# Editing a minibinder against a bacterial nuclease domain

The target was a bacterial Phage-Barnase-EndoU-ColicinE5/D-RelE like nuclease 3 domain-containing protein.

Target sequence: MSNFLWEEHDFRVIIGSTTIDFDPEKEEKNRKTHKYSLLSAVYFLERVILPVPQPPYISRVALSNKDEIRHEHMTVDSEGNVVFFVSTMREKETVRVISLRRASSEERKVFKYFTGFEEKKA

Starting binder: MFEFPPDARKLYWVIVEFRNKRTGKVTVARGLVALDENGDVVGIELEPADPDQDPAELAFLVQRFADDIIEEIEEQLRRR

Predicted starting complex, target first:
């Protein structure tokens, strides 16, 4: 351990304006049903916010049965799987994550069409 | 994948900058903070912003200032 780490330091905290939230009951259900935590979408959404090279990512606007605007997203998780997740925008830059799962075979075909990415076979 | 505590309700992206007062060297961490329904921090996950940064040195600084970082986060969010 270097001596400089014990020296006097100050620190500054910068907190982003975007908030990610989720419904706790939906989080529990999503983990049981799809083996993903809705919280993992935070790492995927970082790819939209930061101006750095990212894994393949596509999204689109979708409407629900009511006047709620939803966004559907597809990208690649850390294990190379194509994932599909749904969010909605709330007031004060809050993004609510509704669901997150592995993309279906039809969704993976769409993803490959737009990005060229294909999962490796097991 | 790390798990946040089951009482986490909201997440924010966070950056923490440490400055050595003698040398001016800046060490930067980035990551996530989780809050419960009362606005109390229940989890923090930080990693080096610089890929060349020694993660053990960052972990030392984060641990040294952990309580103060948490208080600052809660204070900033309370003012929003």

All structures here were computed rather than measured, so every effect on binding is a prediction.

## Candidate 1: E57D

E57D left predicted binding unchanged. Glu57, in the binder's helix, lay against target Leu5, and the shorter aspartate kept both that contact and the negative charge. The starting design remained the baseline.

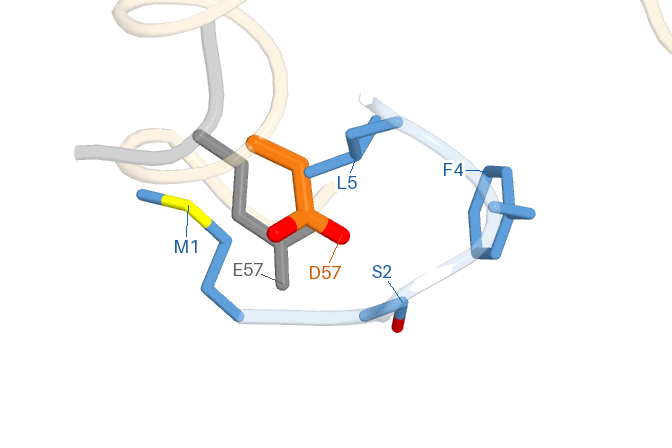
E57D near target Phe4 and Leu5, with the old side chain gray, the new one orange and target residues blue. Throughout, dashed lines are the polar contacts of just the one model drawn; the text counts only contacts that most of the models share.

## Candidate 2: L32H

L32H came out ahead in the prediction and became the baseline. On the binder's third strand, Leu32 had touched target Val42, whereas histidine reached Tyr43 as well. Binder Phe4 also settled against target Ser40, Val42 and Tyr43, so the gain may reflect broader coverage of this helix.

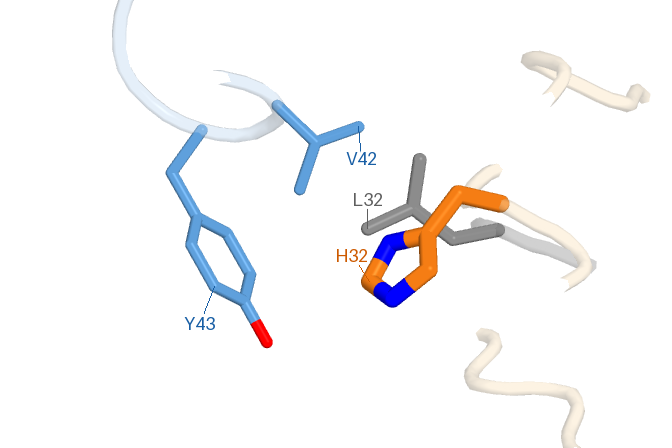
L32H beside target Val42 and Tyr43.

## Candidate 3: I73W

I73W was far less likely to bind, by the model, and was dropped. Ile73 in the binder's helix had rested on target Val13 and Ile15. With tryptophan, the binder could not be placed reliably, perhaps because the large ring did not fit this hydrophobic spot.

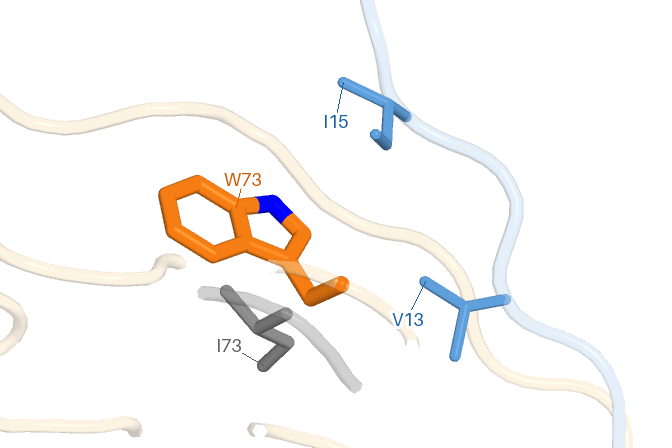
I73W with target Val13 and Ile15.

## Candidate 4: F2Y

With F2Y, predicted binding was reduced, and the baseline stood. Phe2, in the binder's opening loop, had only grazed target Tyr43. Tyrosine made fuller contact with it, so the contacts did not explain the decline.

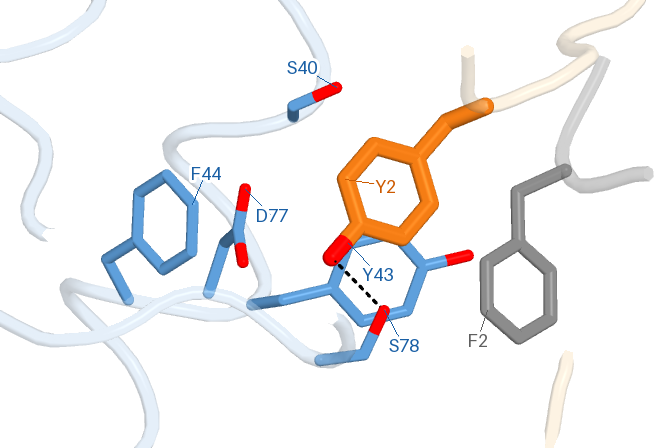
F2Y near target Ser40, Tyr43 and Phe44.

## Candidate 5: R19F+I73P+Q76N

R19F+I73P+Q76N came out far behind in the prediction and was discarded. Binder Arg19 had formed a salt bridge and backbone hydrogen bond with target Asp10, while Ile73 and Gln76 had engaged target Val13 and Ile15. No dependable complex emerged. Proline could have disrupted the helix and phenylalanine removed a charge partner, but their effects could not be separated.

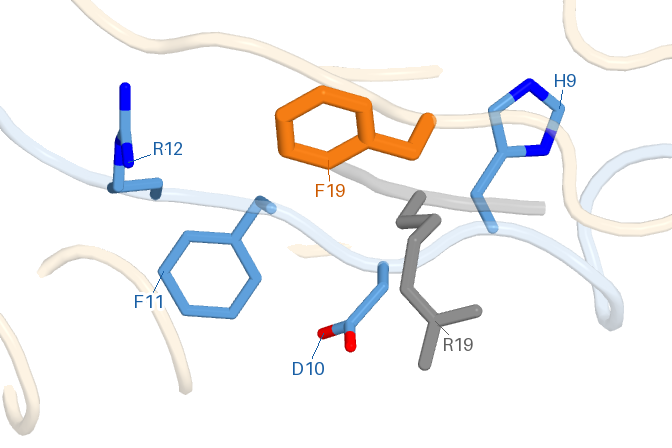
R19F beside target His9, Asp10, Phe11 and Arg12.

## Candidate 6: L11T

L11T sharply reduced predicted binding and was not kept. Leu11, on the binder's first strand, had nestled against target Leu39 and Val42. Threonine preserved the backbone hydrogen bond to target Ile20 but lost both side-chain contacts, and binder Phe4 left target Ser40. A polar hydroxyl probably suited this greasy patch poorly.

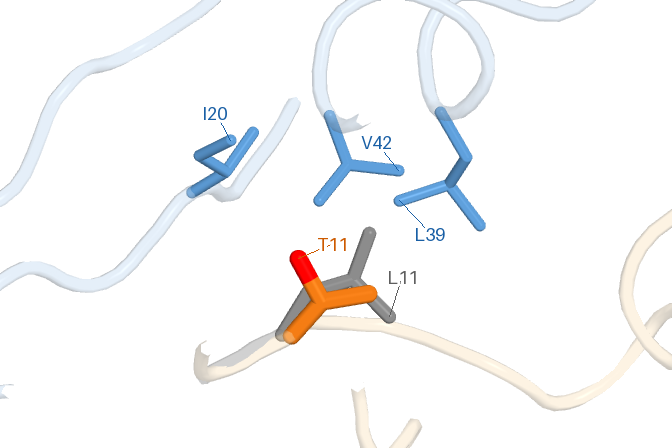
L11T among target Ile20, Leu39 and Val42.

## Candidate 7: K10A+Y12K+N20S

K10A+Y12K+N20S improved predicted binding, and all three first-strand edits entered the baseline. Lys12 retained the tyrosine's contacts with target Ile15 and Thr19, adding hydrogen bonds to Thr19 and the backbone of Gly16 and Ser17. Ala10 largely gave up the lysine's contact with target Thr19, while Ser20 still met target Glu7 and His9. The new hydrogen bonds offered a plausible explanation, though no edit was tested alone.

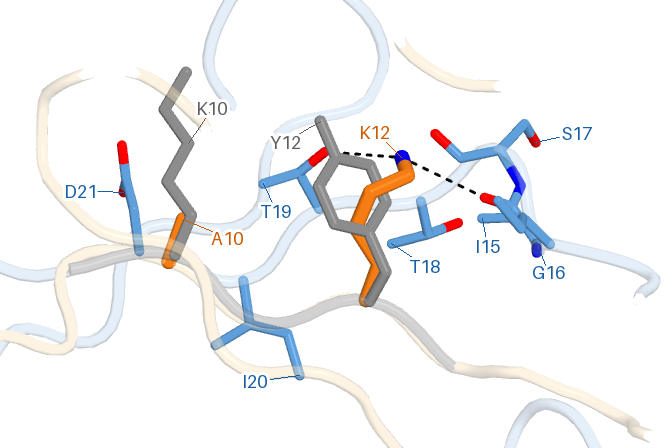
Y12K and K10A along the target stretch from Ile15 to Asp21.

## Candidate 8: L11A+I15T+F60Y

L11A+I15T+F60Y came out level in the prediction, leaving the baseline in place. Binder Ala11 lost target Leu39 but kept Val42, and Thr15 preserved the backbone bond to target Ile14. In the binder's helix, Tyr60 traded contact with target Trp6 for a hydrogen bond to the Leu5 backbone. Position 11 may tolerate a small nonpolar residue better than threonine, although the accompanying edits could have compensated.

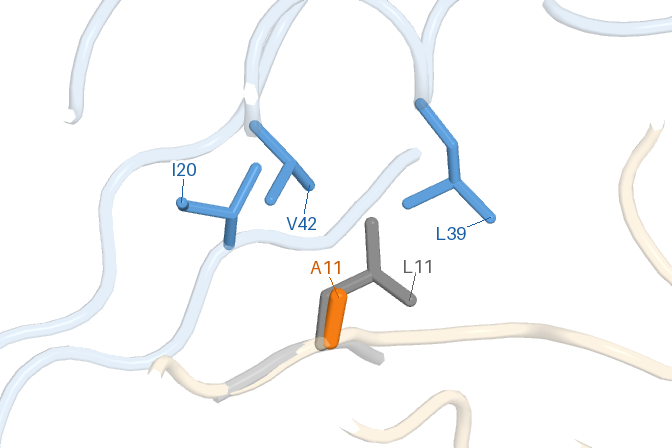
L11A facing target Ile20, Leu39 and Val42.

## Candidate 9: M1F+R9T+R19L

M1F+R9T+R19L was much less likely to bind, by the model, and was set aside. Binder position 1 barely met the target with either side chain. Thr9 lost the arginine's contact with target Pro24, while Leu19 kept the backbone bond to target Asp10 but had no charge to complement it. Binder Trp13 also lost a hydrogen bond to the target's Val42 backbone. No single edit could be blamed.

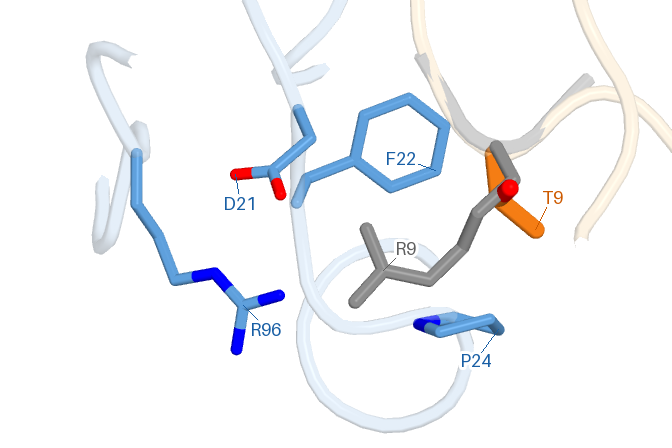
R9T near target Asp21, Phe22 and Pro24.

## Candidate 10: F65Y

Predicted binding was unchanged by F65Y, which was not adopted. The ring in the binder's helix still lay against target His9 and Phe11, and tyrosine added a hydrogen bond to the His9 backbone. Binder Lys21 gained salt bridges to target Glu8 and Asp10, while binder Phe60 lost target Trp6. The extra polar contacts brought no net advantage.

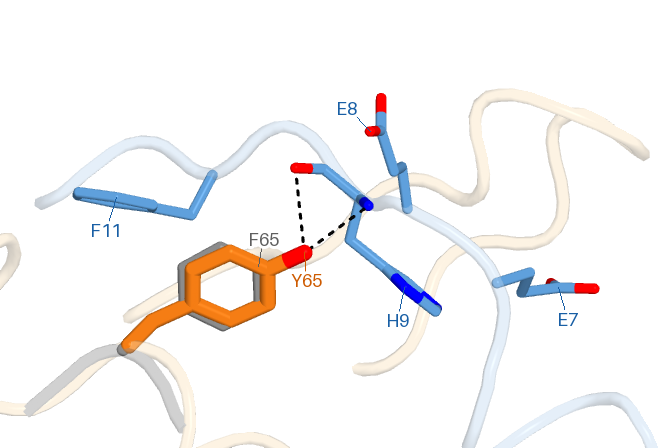
F65Y beside target His9 and Phe11.

## Candidate 11: E47R

E47R came out ahead in the prediction and was carried forward. Glu47, on the binder's fourth strand, had placed a negative charge close to target Glu46. Arginine turned that pairing into a salt bridge. Relief of repulsion, the new attraction or both probably accounted for the gain.

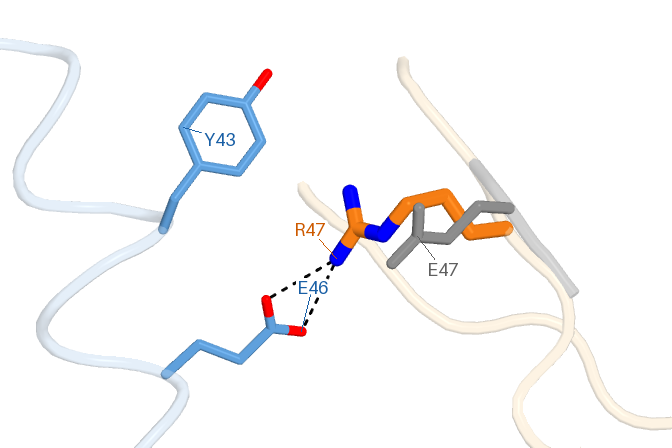
E47R near target Tyr43 and Glu46.

## Candidate 12: A8D

A8D greatly reduced predicted binding, so alanine stayed. Ala8, in the loop before the binder's first strand, had lightly brushed target Phe22 and Leu39. Aspartate yielded no trustworthy arrangement of the two proteins, possibly because a charged group was costly to bury beside these hydrophobic residues.

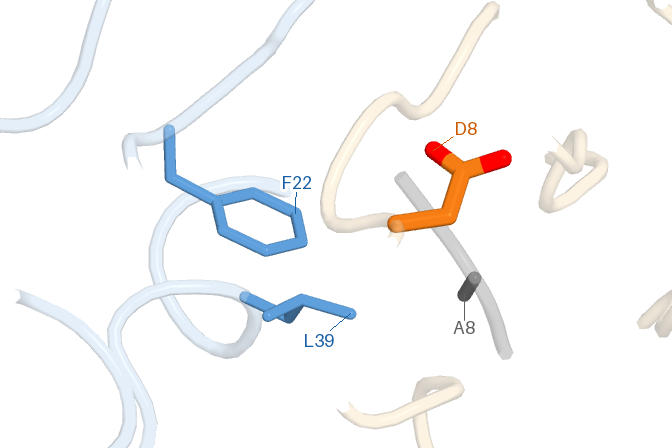
A8D laid onto the earlier design's pose, beside target Phe22 and Leu39.

## Candidate 13: F2M

By the model, F2M was about as likely to bind as the baseline, which was retained. Binder Phe2 by now rested on target Tyr43, and methionine did likewise. An aromatic ring therefore seemed unnecessary here.

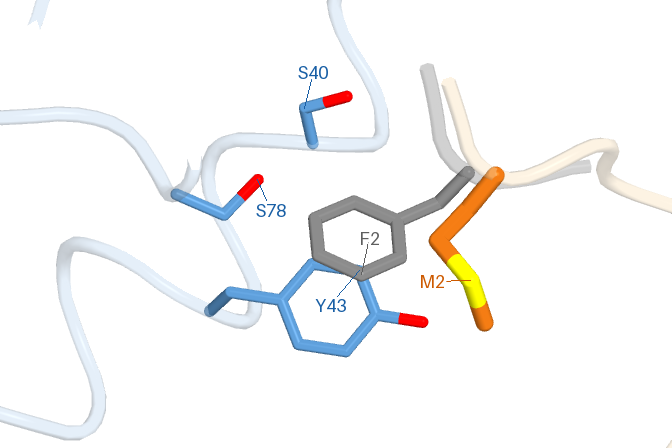
F2M near target Ser40, Tyr43 and Ser78.

## Candidate 14: R47K

R47K left predicted binding unchanged, and arginine was kept. Binder Lys47 made no lasting target contact, giving up the salt bridge to Glu46. This suggested that the earlier gain owed more to removing the binder's negative charge than to forming that bridge.

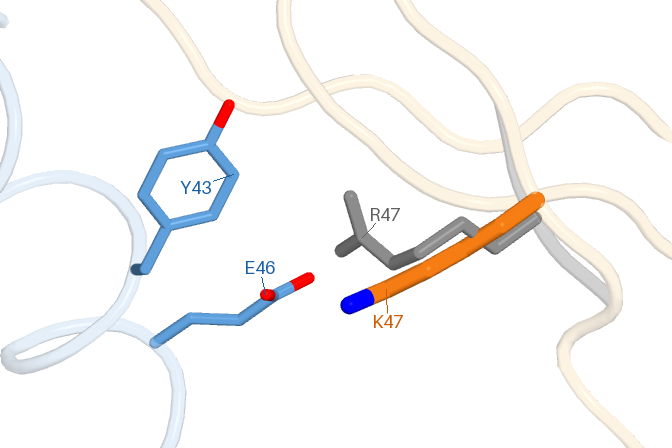
R47K near target Tyr43 and Glu46.

## Candidate 15: R30H

R30H tied with the baseline in the prediction and was not taken up. On the binder's second strand, histidine kept the arginine's contact with target Leu50 but lost its salt bridge to Glu46. That bridge appeared dispensable, perhaps because binder Arg47 also paired with this glutamate.

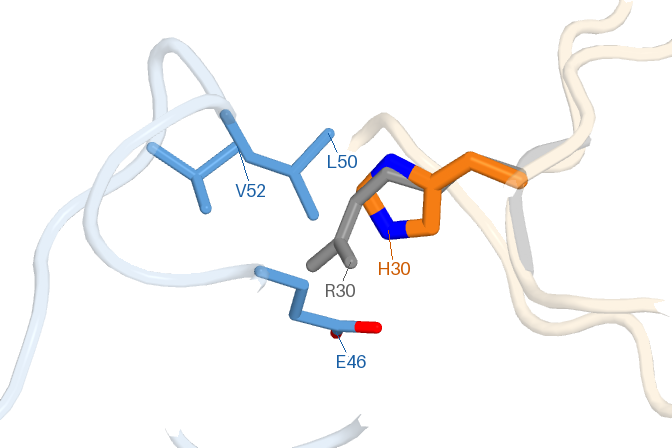
R30H near target Glu46, Leu50 and Val52.

## Candidate 16: E17Q

With E17Q, predicted binding held steady and the baseline stood. Glutamine on the binder's first strand kept the backbone hydrogen bond to target Arg12 but lost the salt bridge and side-chain contact. The charge pair may have contributed little, or new contacts elsewhere, such as binder Arg80 with target Ile15, may have offset its loss.

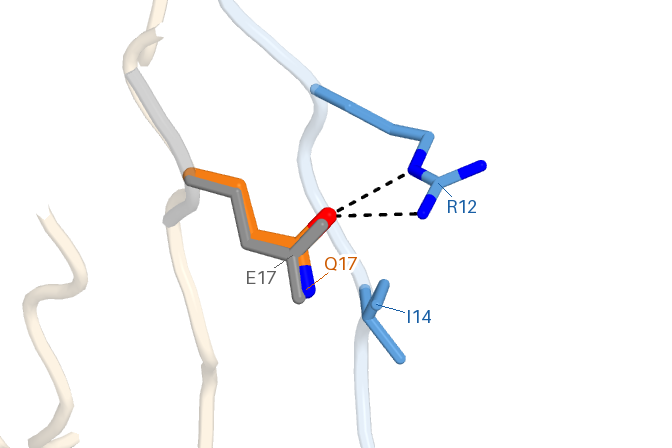
E17Q beside target Arg12 and Ile14.

## Candidate 17: R64Y

R64Y made no clear difference to predicted binding and was left out. Arg64 in the binder's helix had hydrogen-bonded to the backbone of target Glu7, whereas tyrosine leaned on Trp6 and Glu7. Binder Ser20 also lost its bond to Glu7. The added ring contact may have balanced these polar losses.

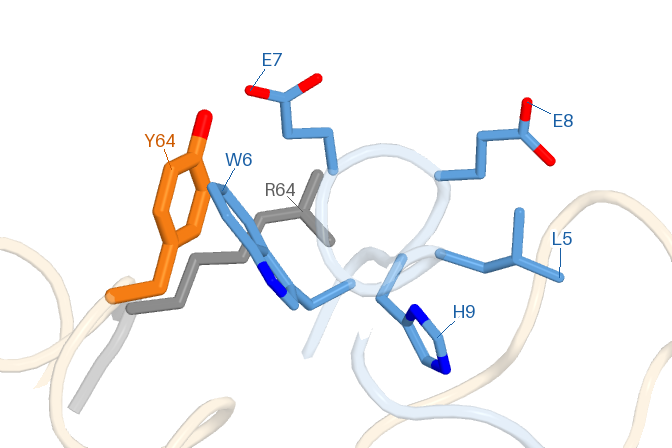
R64Y along the target stretch from Leu5 to His9.

## Candidate 18: W13I+L61N+I69M

W13I+L61N+I69M fell far behind in the prediction and was discarded. On the binder's first strand, Ile13 kept target Gly16, Ile20, Leu45 and Glu46 but lost the tryptophan's contacts with Thr18, Val42 and Ile49. In the binder's helix, Asn61 drew back from target His9, while Met69 still met target Phe11. Losing the large indole was a plausible cause, though it was not isolated.

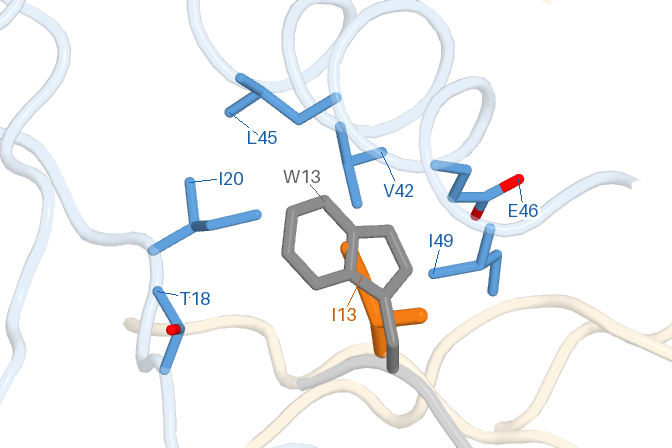
W13I among target Thr18, Ile20, Val42, Leu45, Glu46 and Ile49.

## The final design

Candidate 11 was the best overall, carrying L32H+K10A+Y12K+N20S+E47R. It came out far ahead of the starting design in the prediction, with a confidently modelled interface.

Final binder: MFEFPPDARALKWVIVEFRSKRTGKVTVARGHVALDENGDVVGIELRPADPDQDPAELAFLVQRFADDIIEEIEEQLRRR

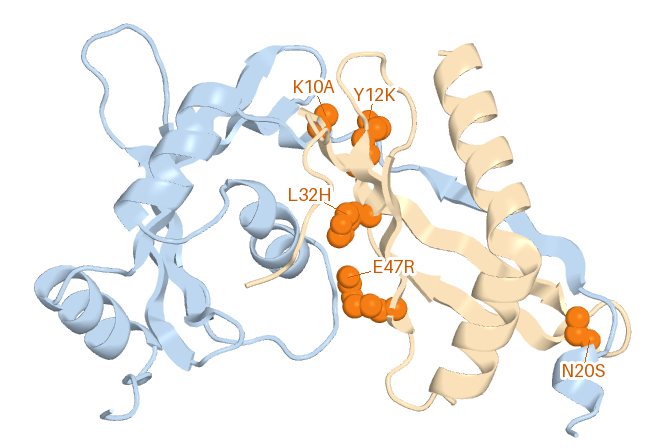
The final complex, with the target pale blue, the binder pale orange and side chains that differ from the start as orange spheres.

## What this target wants

The predictions favored a binder whose first strand paired through backbone hydrogen bonds with the target between Glu8 and Ile20, with hydrophobic side chains on either side. Binder Leu11 and the bulky Trp13 met the target helix around Val42, joined by the rings of Phe4 and His32. Binder Phe65, Ile69, Ile73 and Leu77 covered target Phe11, Val13 and Ile15.

Among polar positions, the model favored arginine or lysine over glutamate at binder position 47, near target Glu46. Hydrogen-bonding Lys12 was favored as part of a set with Ala10 and Ser20. Binder positions 17, 30, 57, 64 and 65 tolerated the replacements tried, and individual salt bridges often seemed expendable.

The predictions argued against aspartate at binder position 8, threonine at 11, tryptophan at 73 and, less strongly, tyrosine at 2. Shrinking Trp13, replacing Arg9 or Arg19, and putting proline in the helix also looked risky, though each was tried only alongside other edits.